Q: What surface does this antibody Fv cover on its target, the N-terminal SAM-like domain of a phage integrase from Actinomycetes?

Target: MKREAVIKKIKKEAIRQGLEFRREESTRHTRIYVGAFWSNLGRHSEIDDVTVKKFFNQFQDVLGKGWWR

Starting Fv: VH: QVQLVESGGGVVRPGRSLRLSCAASGFTFSKYGMNWVRQAPGKGLEWVAYITVVVNLKYYRDSVKGRFTISRDDSKNTLYLQMNSLRTEDTAVYYCARASFVIISEDFTYLVMDVWGLGTTVTVSS VL: DIVMTQSPLSLSVTPGEPASISCRSSQSLVDSNGYNYLDWYLQKPGHSPQLLIYLASNRFSGVPDRFSGSGSGTEYTLKISRVEAEDVGVYYCMQRLQFPPTFGQGTKLEIK

Folding the sequences together gives this model.
């Protein structure tokens, strides 16, 4: 999955759920905030499906279990 | 027109309970997070609680955790605050406030409290 | 919690004259992208609060352009270029960088 598509999917769901979205760039990561929660995403342009699902699961406490489906 | 109207305030003794309601109209209630903010007599504003949409995550100031419960019923367009174990320091006018987006950039959205209710008064005294 | 301190706590202003209200935070309100998480509210006598300024300097919809906000880091200012009678009330700054959101103690604006 494209890295920017991963970020856009999180942003769209955060907005749909009335949660603030912010991204913050560094040399090694992009930090993605949804409300008070954050997690780092690596800067590779393509992300394998296992890594994408793990990253989406990190947001489940703020966006809901299985929110990306 | 967008409107929020609180009710359920009253005078109670310490240790008792009250349930506040906030009736919403003029907008799609289920699409907005909601806050409770209070103001003690002659004092400033104090944030109390917030509830999100869909997942209904609940956030509280420390002094009310375990005593207050924020909730919502989207089918009734109503926000609630259940206040248990009330203390004299909980005496205040209670406002509900809608959380609304302002879009700052493609990478940043920001929530503001854009619509406030009229307030309902809670007095906790012996 | 981030402590917000306003000054002055009260001011009286002749109509048509400028007013300035300061807000200081116990720690920086700036995120890593440079945004200042500071909002201003006005509570007119007998009314609920209303949003004036968000992110230190952005006027909310319908707010007159005589209101402006500025500042960065720990120090912020709300200015009214020409005070009008409808501007009376209590002004609050609020930070939203760290949970919980916290308000200043308020600044009462009166017309003399």
């Amino acid at each position: 999955m494209k890295r920017e598509a991963v970020i856009k999917k999180i942003k769209k769901e955060a907005i749909r759920q009335g949660l603030e979205f912010r991204r913050e760039e560094s040399t090694r990561h992009t930090r993605i905030y949804v409300g008070a929660f954050w997690s780092n995403l690596g800067r590779h342009s393509e992300i394998d499906d296992v890594t994408v699902k793990k990253f989406f699961n990190q947001f489940q406490d703020v966006l809901g279990k299985g929110w990306w489906r | 027109q967008v409107q929020l109207v609180e009710s359920g305030g009253g005078v109670v003794r310490p240790g008792r309970s009250l349930r506040l309601s906030c009736a919403a109209s003029g907008f799609t209630f289920s699409k907005y997070g909601m806050n409770w903010v209070r103001q003690a007599p002659g004092k400033g504003l104090e944030w109390v609680a917030y509830i999100t949409v869909v997942v209904n995550l609940k956030y509280y100031r420390d002094s009310v955790k375990g005593r207050f419960t924020i909730s919502r019923d989207d089918s009734k367009n109503t926000l609630y605050l259940q206040m248990n174990s009330l203390r004299t320091e909980d005496t205040a006018v209670y406002y509900c406030a809608r959380a609304s987006f302002v879009i700052i950039s493609e990478d940043f959205t920001y929530l503001v409290m854009d619509v406030w209710g009229l307030g309902t008064t809670v007095t906790v005294s012996s | 919690d981030i402590v917000m301190t306003q000054s002055p706590l009260s001011l009286s202003v002749t109509p048509g004259e400028p007013a300035s209200i300061s807000c200081r935070s116990s720690q920086s309100l700036v995120d890593s992208n440079g945004y200042n998480y500071l909002d201003w509210y006005l509570q007119k006598p007998g009314h609920s609060p209303q949003l004036l300024i968000y992110l230190a300097s952005n006027r909310f919809s319908g707010v007159p352009d005589r209101f402006s906000g500025s500042g960065s880091g720990t120090e912020y200012t709300l200015k009214i270029s020409r005070v009008e009678a409808e501007d009376v009330g209590v002004y609050y700054c609020m930070q939203r960088l760290q949970f919980p959101p916290t308000f200043g103690q308020g600044t009462k604006l009166e017309i003399k």

A: It covers the end of a helix, the following loop and strand, and a nearby helical patch. With each chain numbered sequentially, CDR-H3 runs along target Glu20 to Arg23, CDR-H2 lies over target Arg16 to Leu19 and Asp61 to Leu63, and CDR-L1 meets target Arg22 to Glu24. All structures and outcomes here are computed, with nothing measured in a lab.

Q: Would VH Leu111Asp, in CDR-H3, count as affinity-maturing?

A: No, predicted affinity stays flat. Like leucine, aspartate rests against target Glu20 and hydrogen-bonds to it through the backbone, which may explain the tolerance. A few contacts disappear elsewhere, including the hydrogen bond from VH Tyr50 to target Gly18.

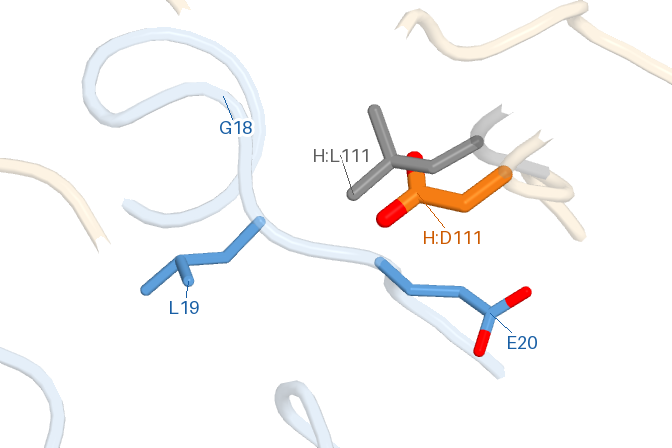
VH Leu111Asp beside target Gly18, Leu19 and Glu20, with the old side chain gray, the new one orange and the target blue. Only one of the repeated predictions is pictured each time, with dashes for its possible hydrogen bonds; the discussion ignores those that don't recur across predictions.

Q: Does VH Leu57Pro + VH Leu111Ile give the target a stronger partner?

A: No, a weaker one is predicted, with no reliable pose. VH Leu57 in CDR-H2 normally lies against target Asp61 and Val62. Proline may disturb that packing, but its effect cannot be separated from the isoleucine's.

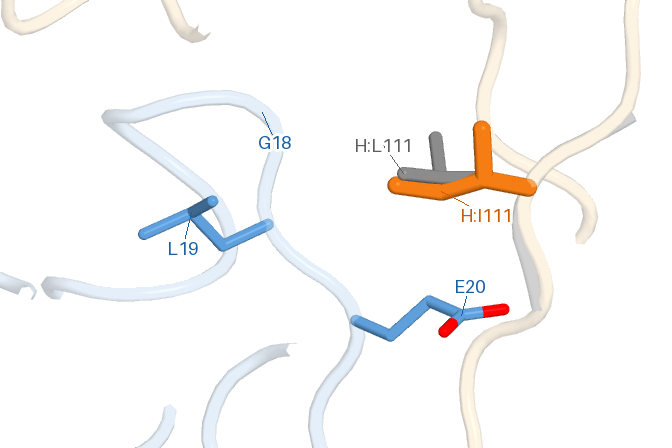
VH Leu111Ile with target Gly18, Leu19 and Glu20.

Q: Is binding impaired by VH Leu111Tyr?

A: No, it is predicted to be preserved. Tyrosine keeps the backbone bond and packing with target Glu20, although VH Tyr50 again loses its hydrogen bond. The starting design remains the baseline.

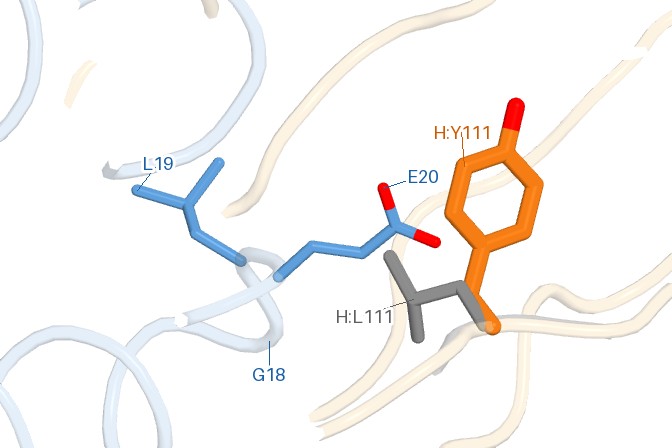
VH Leu111Tyr with target Gly18, Leu19 and Glu20.

Q: Does VL Asp31Asn + VL Asn33Phe sacrifice binding strength?

A: Yes, predicted strength falls. In the baseline, VL Asp31 forms a salt bridge with target Arg22, and VL Asn33 hydrogen-bonds to the backbone of target Arg23. The replacements remove both the charge and that bonding group, so either could be responsible. The new pose is uncertain.

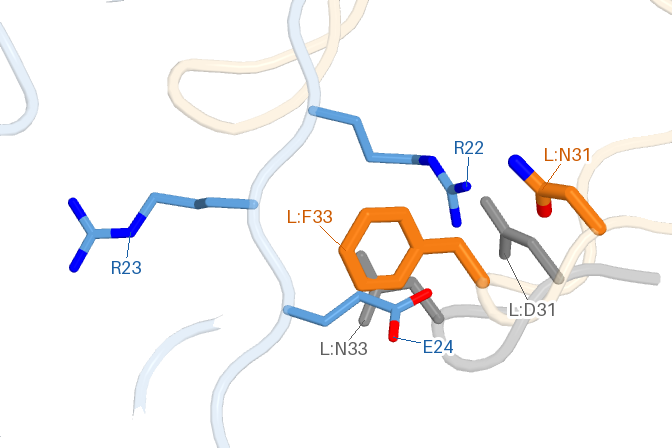
VL Asp31Asn + VL Asn33Phe with target Arg22, Arg23 and Glu24.

Q: Does VH Ile104Glu improve or worsen binding?

A: It improves predicted binding greatly, and this design becomes the baseline. The CDR-H3 isoleucine has no steady contact, whereas glutamate settles against target Ile15. The backbone hydrogen bond to target Lys11 shifts from VH Glu106 to VH Ser105, and VH Glu106 nears the like charge of target Glu4. The benefit may come from the loop reseating, since the new glutamate shows no salt bridge.

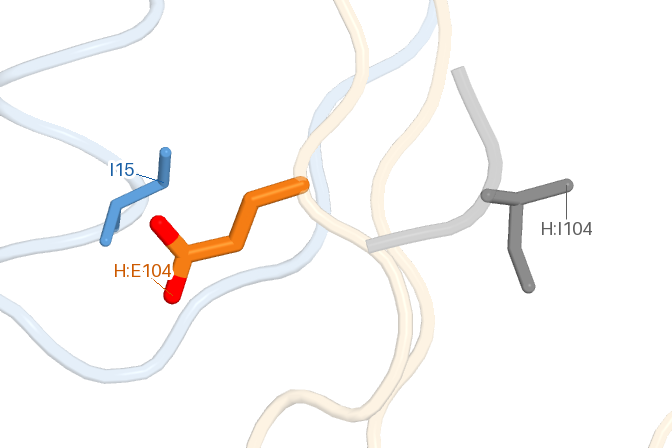
VH Ile104Glu with target Ile15, the old binder laid onto the new pose.

Q: Would VH Tyr110Asn mature affinity?

A: No, it erodes predicted affinity. Either side chain only grazes target Glu20, so direct contact explains little. The ring may support CDR-H3, since without it VH Phe101 loses its packing with target Glu20.

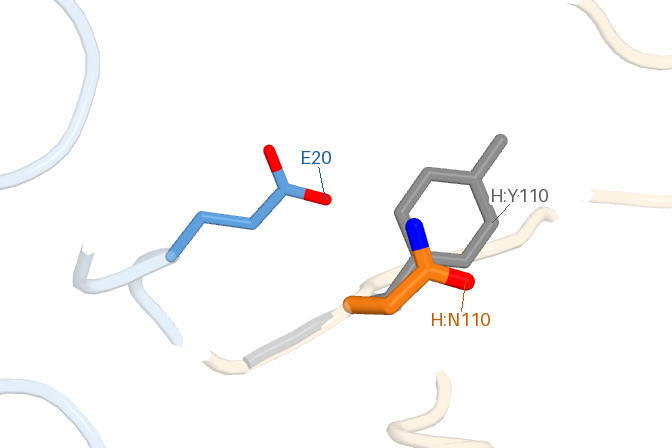
VH Tyr110Asn with target Glu20.

Q: Does VH Leu111Arg make a stronger partner than the baseline?

A: No, a far weaker one is expected. Arginine might seem suited to target Glu20, which the leucine touches, yet no dependable pose emerges. Aspartate and tyrosine are tolerated on the earlier baseline, so arginine's positive charge or reach may be the problem.

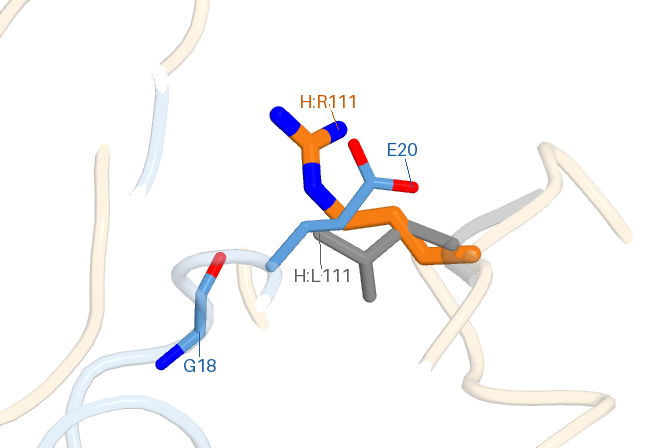
VH Leu111Arg with target Gly18 and Glu20.

Q: Is binding impaired by VH Ser105Gln + VL Arg96Tyr?

A: Yes, severely in the prediction. In the baseline, the VH Ser105 backbone bonds to target Lys11, and VL Arg96 in CDR-L3 forms a salt bridge with target Glu20. Tyrosine cannot supply that charge, but two replacements and an unresolved pose leave the cause open.

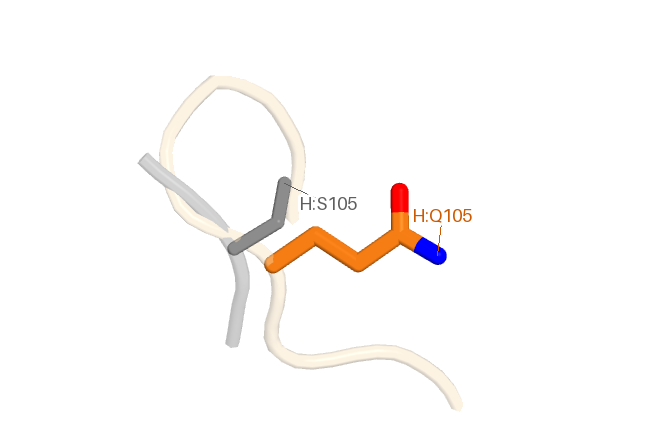
VH Ser105Gln, with no target residue close enough to draw.

Q: Does VH Thr109Tyr + VL Arg96Thr sacrifice strength?

A: Yes, a great deal of predicted strength. Tyrosine keeps the backbone pairing with target Phe21 and adds packing against it and target Lys11, but loses threonine's side-chain hydrogen bond to that backbone. VL Thr96 gives up the bridge to target Glu20, while VH Glu104 and VH Ser105 also lose contacts. The added packing apparently cannot compensate.

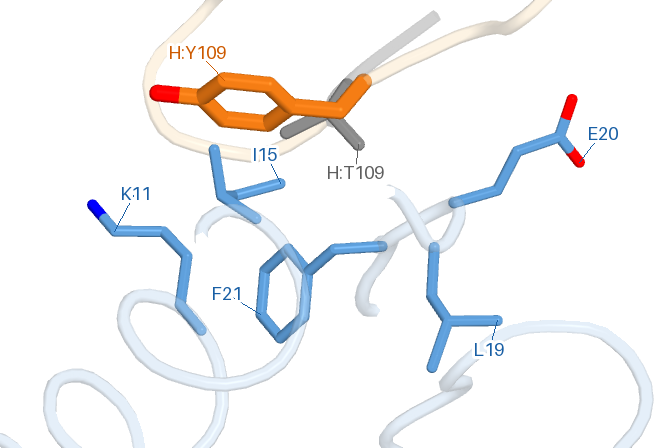
VH Thr109Tyr with target Lys11, Ile15, Leu19, Glu20 and Phe21.

Q: Does VH Glu106Pro + VL Arg96Ala improve or worsen binding?

A: It worsens modelled binding sharply. Proline removes the like-charge pairing with target Glu4 but only brushes target Lys11, Phe21 and Arg23. Alanine loses the bridge to target Glu20, a likely cost, though proline could also strain the loop.

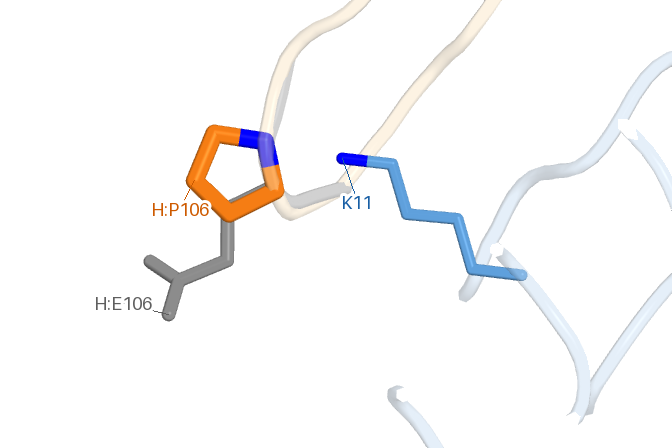
VH Glu106Pro with target Lys11.

Q: Would VL Asn33Asp be affinity-maturing?

A: No, predicted affinity declines. The hydrogen bond to the target Arg23 backbone gives way to a salt bridge with target Arg22, but the new charge also sits near target Glu24. Repulsion and the lost bond plausibly outweigh the bridge.

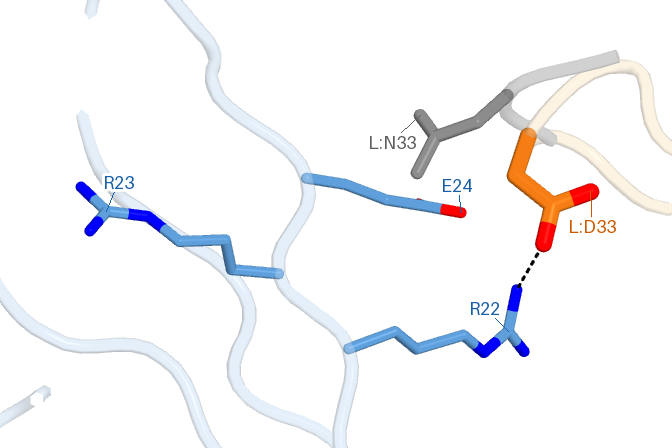
VL Asn33Asp with target Arg22, Arg23 and Glu24.

Q: Does VL Arg96Ala alone give the target a stronger partner?

A: No, a much weaker one is predicted. The salt bridge to target Glu20 vanishes while little else changes, suggesting it is a major anchor. Losing this arginine could account for the paired designs that replace it, so their VH replacements cannot be judged separately.

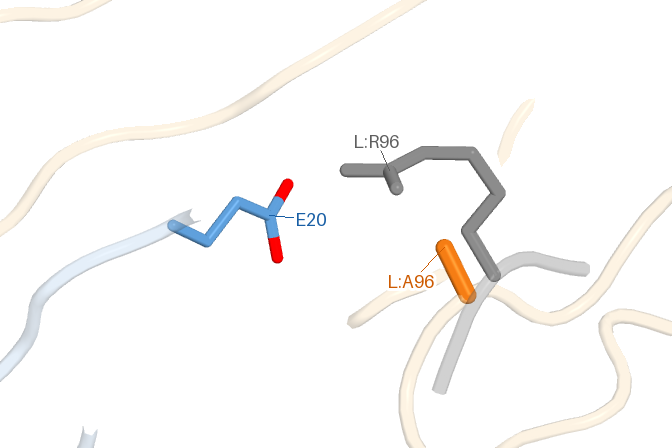
VL Arg96Ala with target Glu20.

Q: Is binding impaired by VH Ile103Val?

A: Not at all; predicted binding is enhanced, and valine joins VH Glu104 in the baseline. Neither isoleucine nor the smaller valine steadily touches the target from this CDR-H3 position. VH Glu106 no longer sits near target Glu4, and VH Asp107 loses packing with target Arg23, but these shifts do not clearly explain the gain.

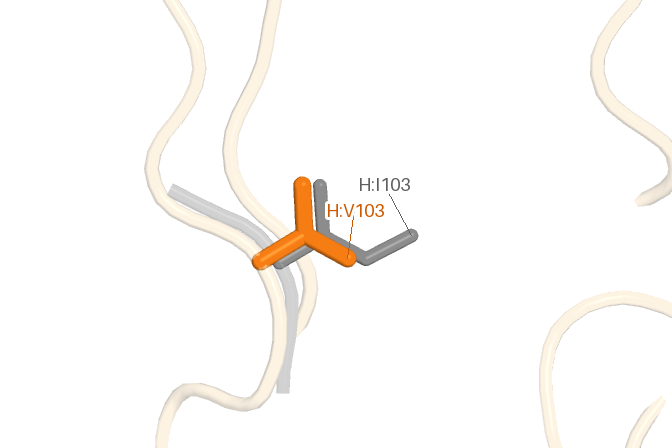
VH Ile103Val, with no target residue near enough to show.

Q: Does VH Phe101His + VH Phe108Trp sacrifice strength?

A: Yes, computed strength drops steeply. VH Phe101 in CDR-H3 covers target Ile15, Gly18, Leu19 and Glu20. Histidine packs against only the first two, though it hydrogen-bonds to the target Leu19 backbone. Tryptophan keeps the contact VH Phe108 makes with target Arg22. Reduced nonpolar coverage is a plausible cause, but the bulkier tryptophan may contribute.

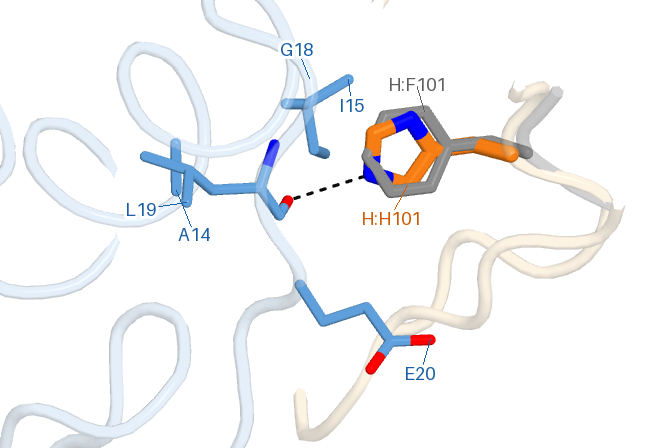
VH Phe101His with target Ala14, Ile15, Gly18, Leu19 and Glu20.

Q: Does VH Phe101Arg improve or worsen binding?

A: It greatly worsens predicted binding, leaving no trustworthy pose. A flexible, charged side chain probably substitutes poorly for a flat, nonpolar ring over target Ile15 and Leu19, which also fits the histidine design.

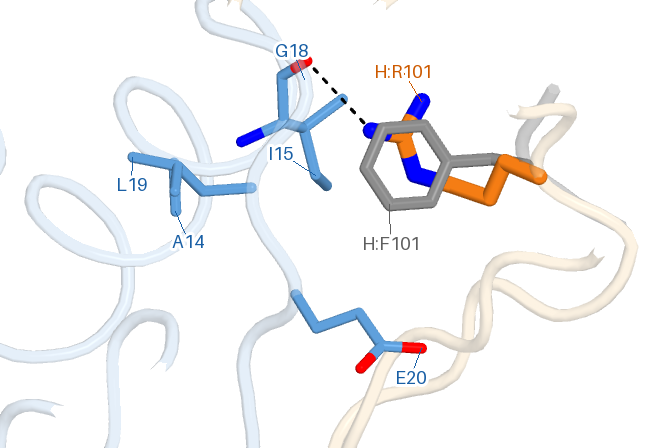
VH Phe101Arg with target Ala14, Ile15, Gly18, Leu19 and Glu20.

Q: Would VH Glu106Asp + VL Asp31Glu mature affinity?

A: Yes, predicted affinity rises, and both enter the baseline. Beforehand, both positions touch the target only lightly. The shorter VH Asp106 now forms a salt bridge with target Lys11, and the longer VL Glu31 packs and pairs with target Arg22. VL Ser32 gains a hydrogen bond to that arginine, while VL Asn33 loses its bond to target Arg23. Changing length seems to position the same charges better, though neither replacement earns the credit alone.

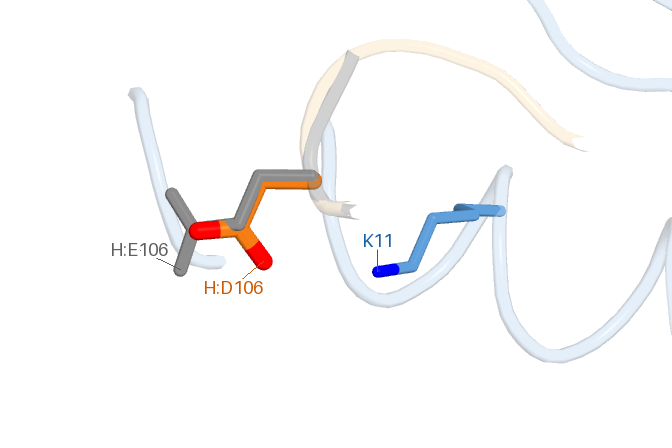
VH Glu106Asp with target Lys11.

Q: Which design is best overall?

A: The one carrying VH Ile103Val + VH Ile104Glu + VH Glu106Asp + VL Asp31Glu. It is predicted to bind far better than the start, with a confidently modelled interface.

Final Fv: VH: QVQLVESGGGVVRPGRSLRLSCAASGFTFSKYGMNWVRQAPGKGLEWVAYITVVVNLKYYRDSVKGRFTISRDDSKNTLYLQMNSLRTEDTAVYYCARASFVVESDDFTYLVMDVWGLGTTVTVSS VL: DIVMTQSPLSLSVTPGEPASISCRSSQSLVESNGYNYLDWYLQKPGHSPQLLIYLASNRFSGVPDRFSGSGSGTEYTLKISRVEAEDVGVYYCMQRLQFPPTFGQGTKLEIK

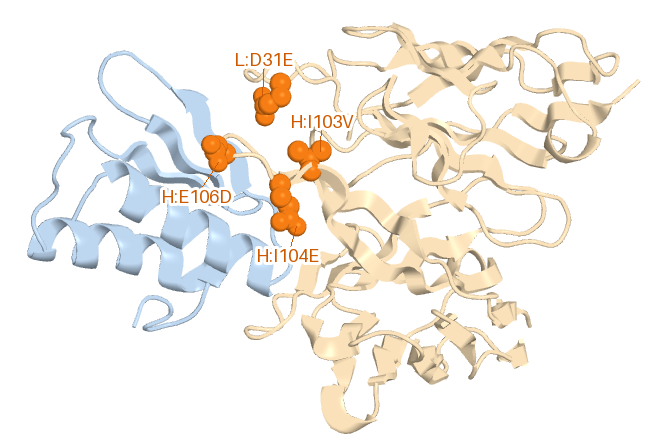
The final complex, with the target pale blue, the binder pale orange and side chains that differ from the start as orange spheres.

Q: What does this target want from a binder?

A: The predictions favor arginine at VL 96 facing target Glu20, and a nonpolar ring at VH 101 over target Ile15 and Leu19. Around them, VH Asp107 and VH Thr109 pair with the backbone of the target strand, while CDR-H2 covers target Gln17, Leu19, Val62 and Leu63.

They also favor glutamate at VH 104 and, as a pair, aspartate at VH 106 for target Lys11 and glutamate at VL 31 for target Arg22. Valine at VH 103 and tyrosine at VH 110 are preferred despite little direct contact, and VH 111 accepts leucine, aspartate or tyrosine in the starting design.

They disfavor removing VL Arg96, placing arginine at VH 101 or VH 111, and putting aspartate at VL 33 beside target Glu24.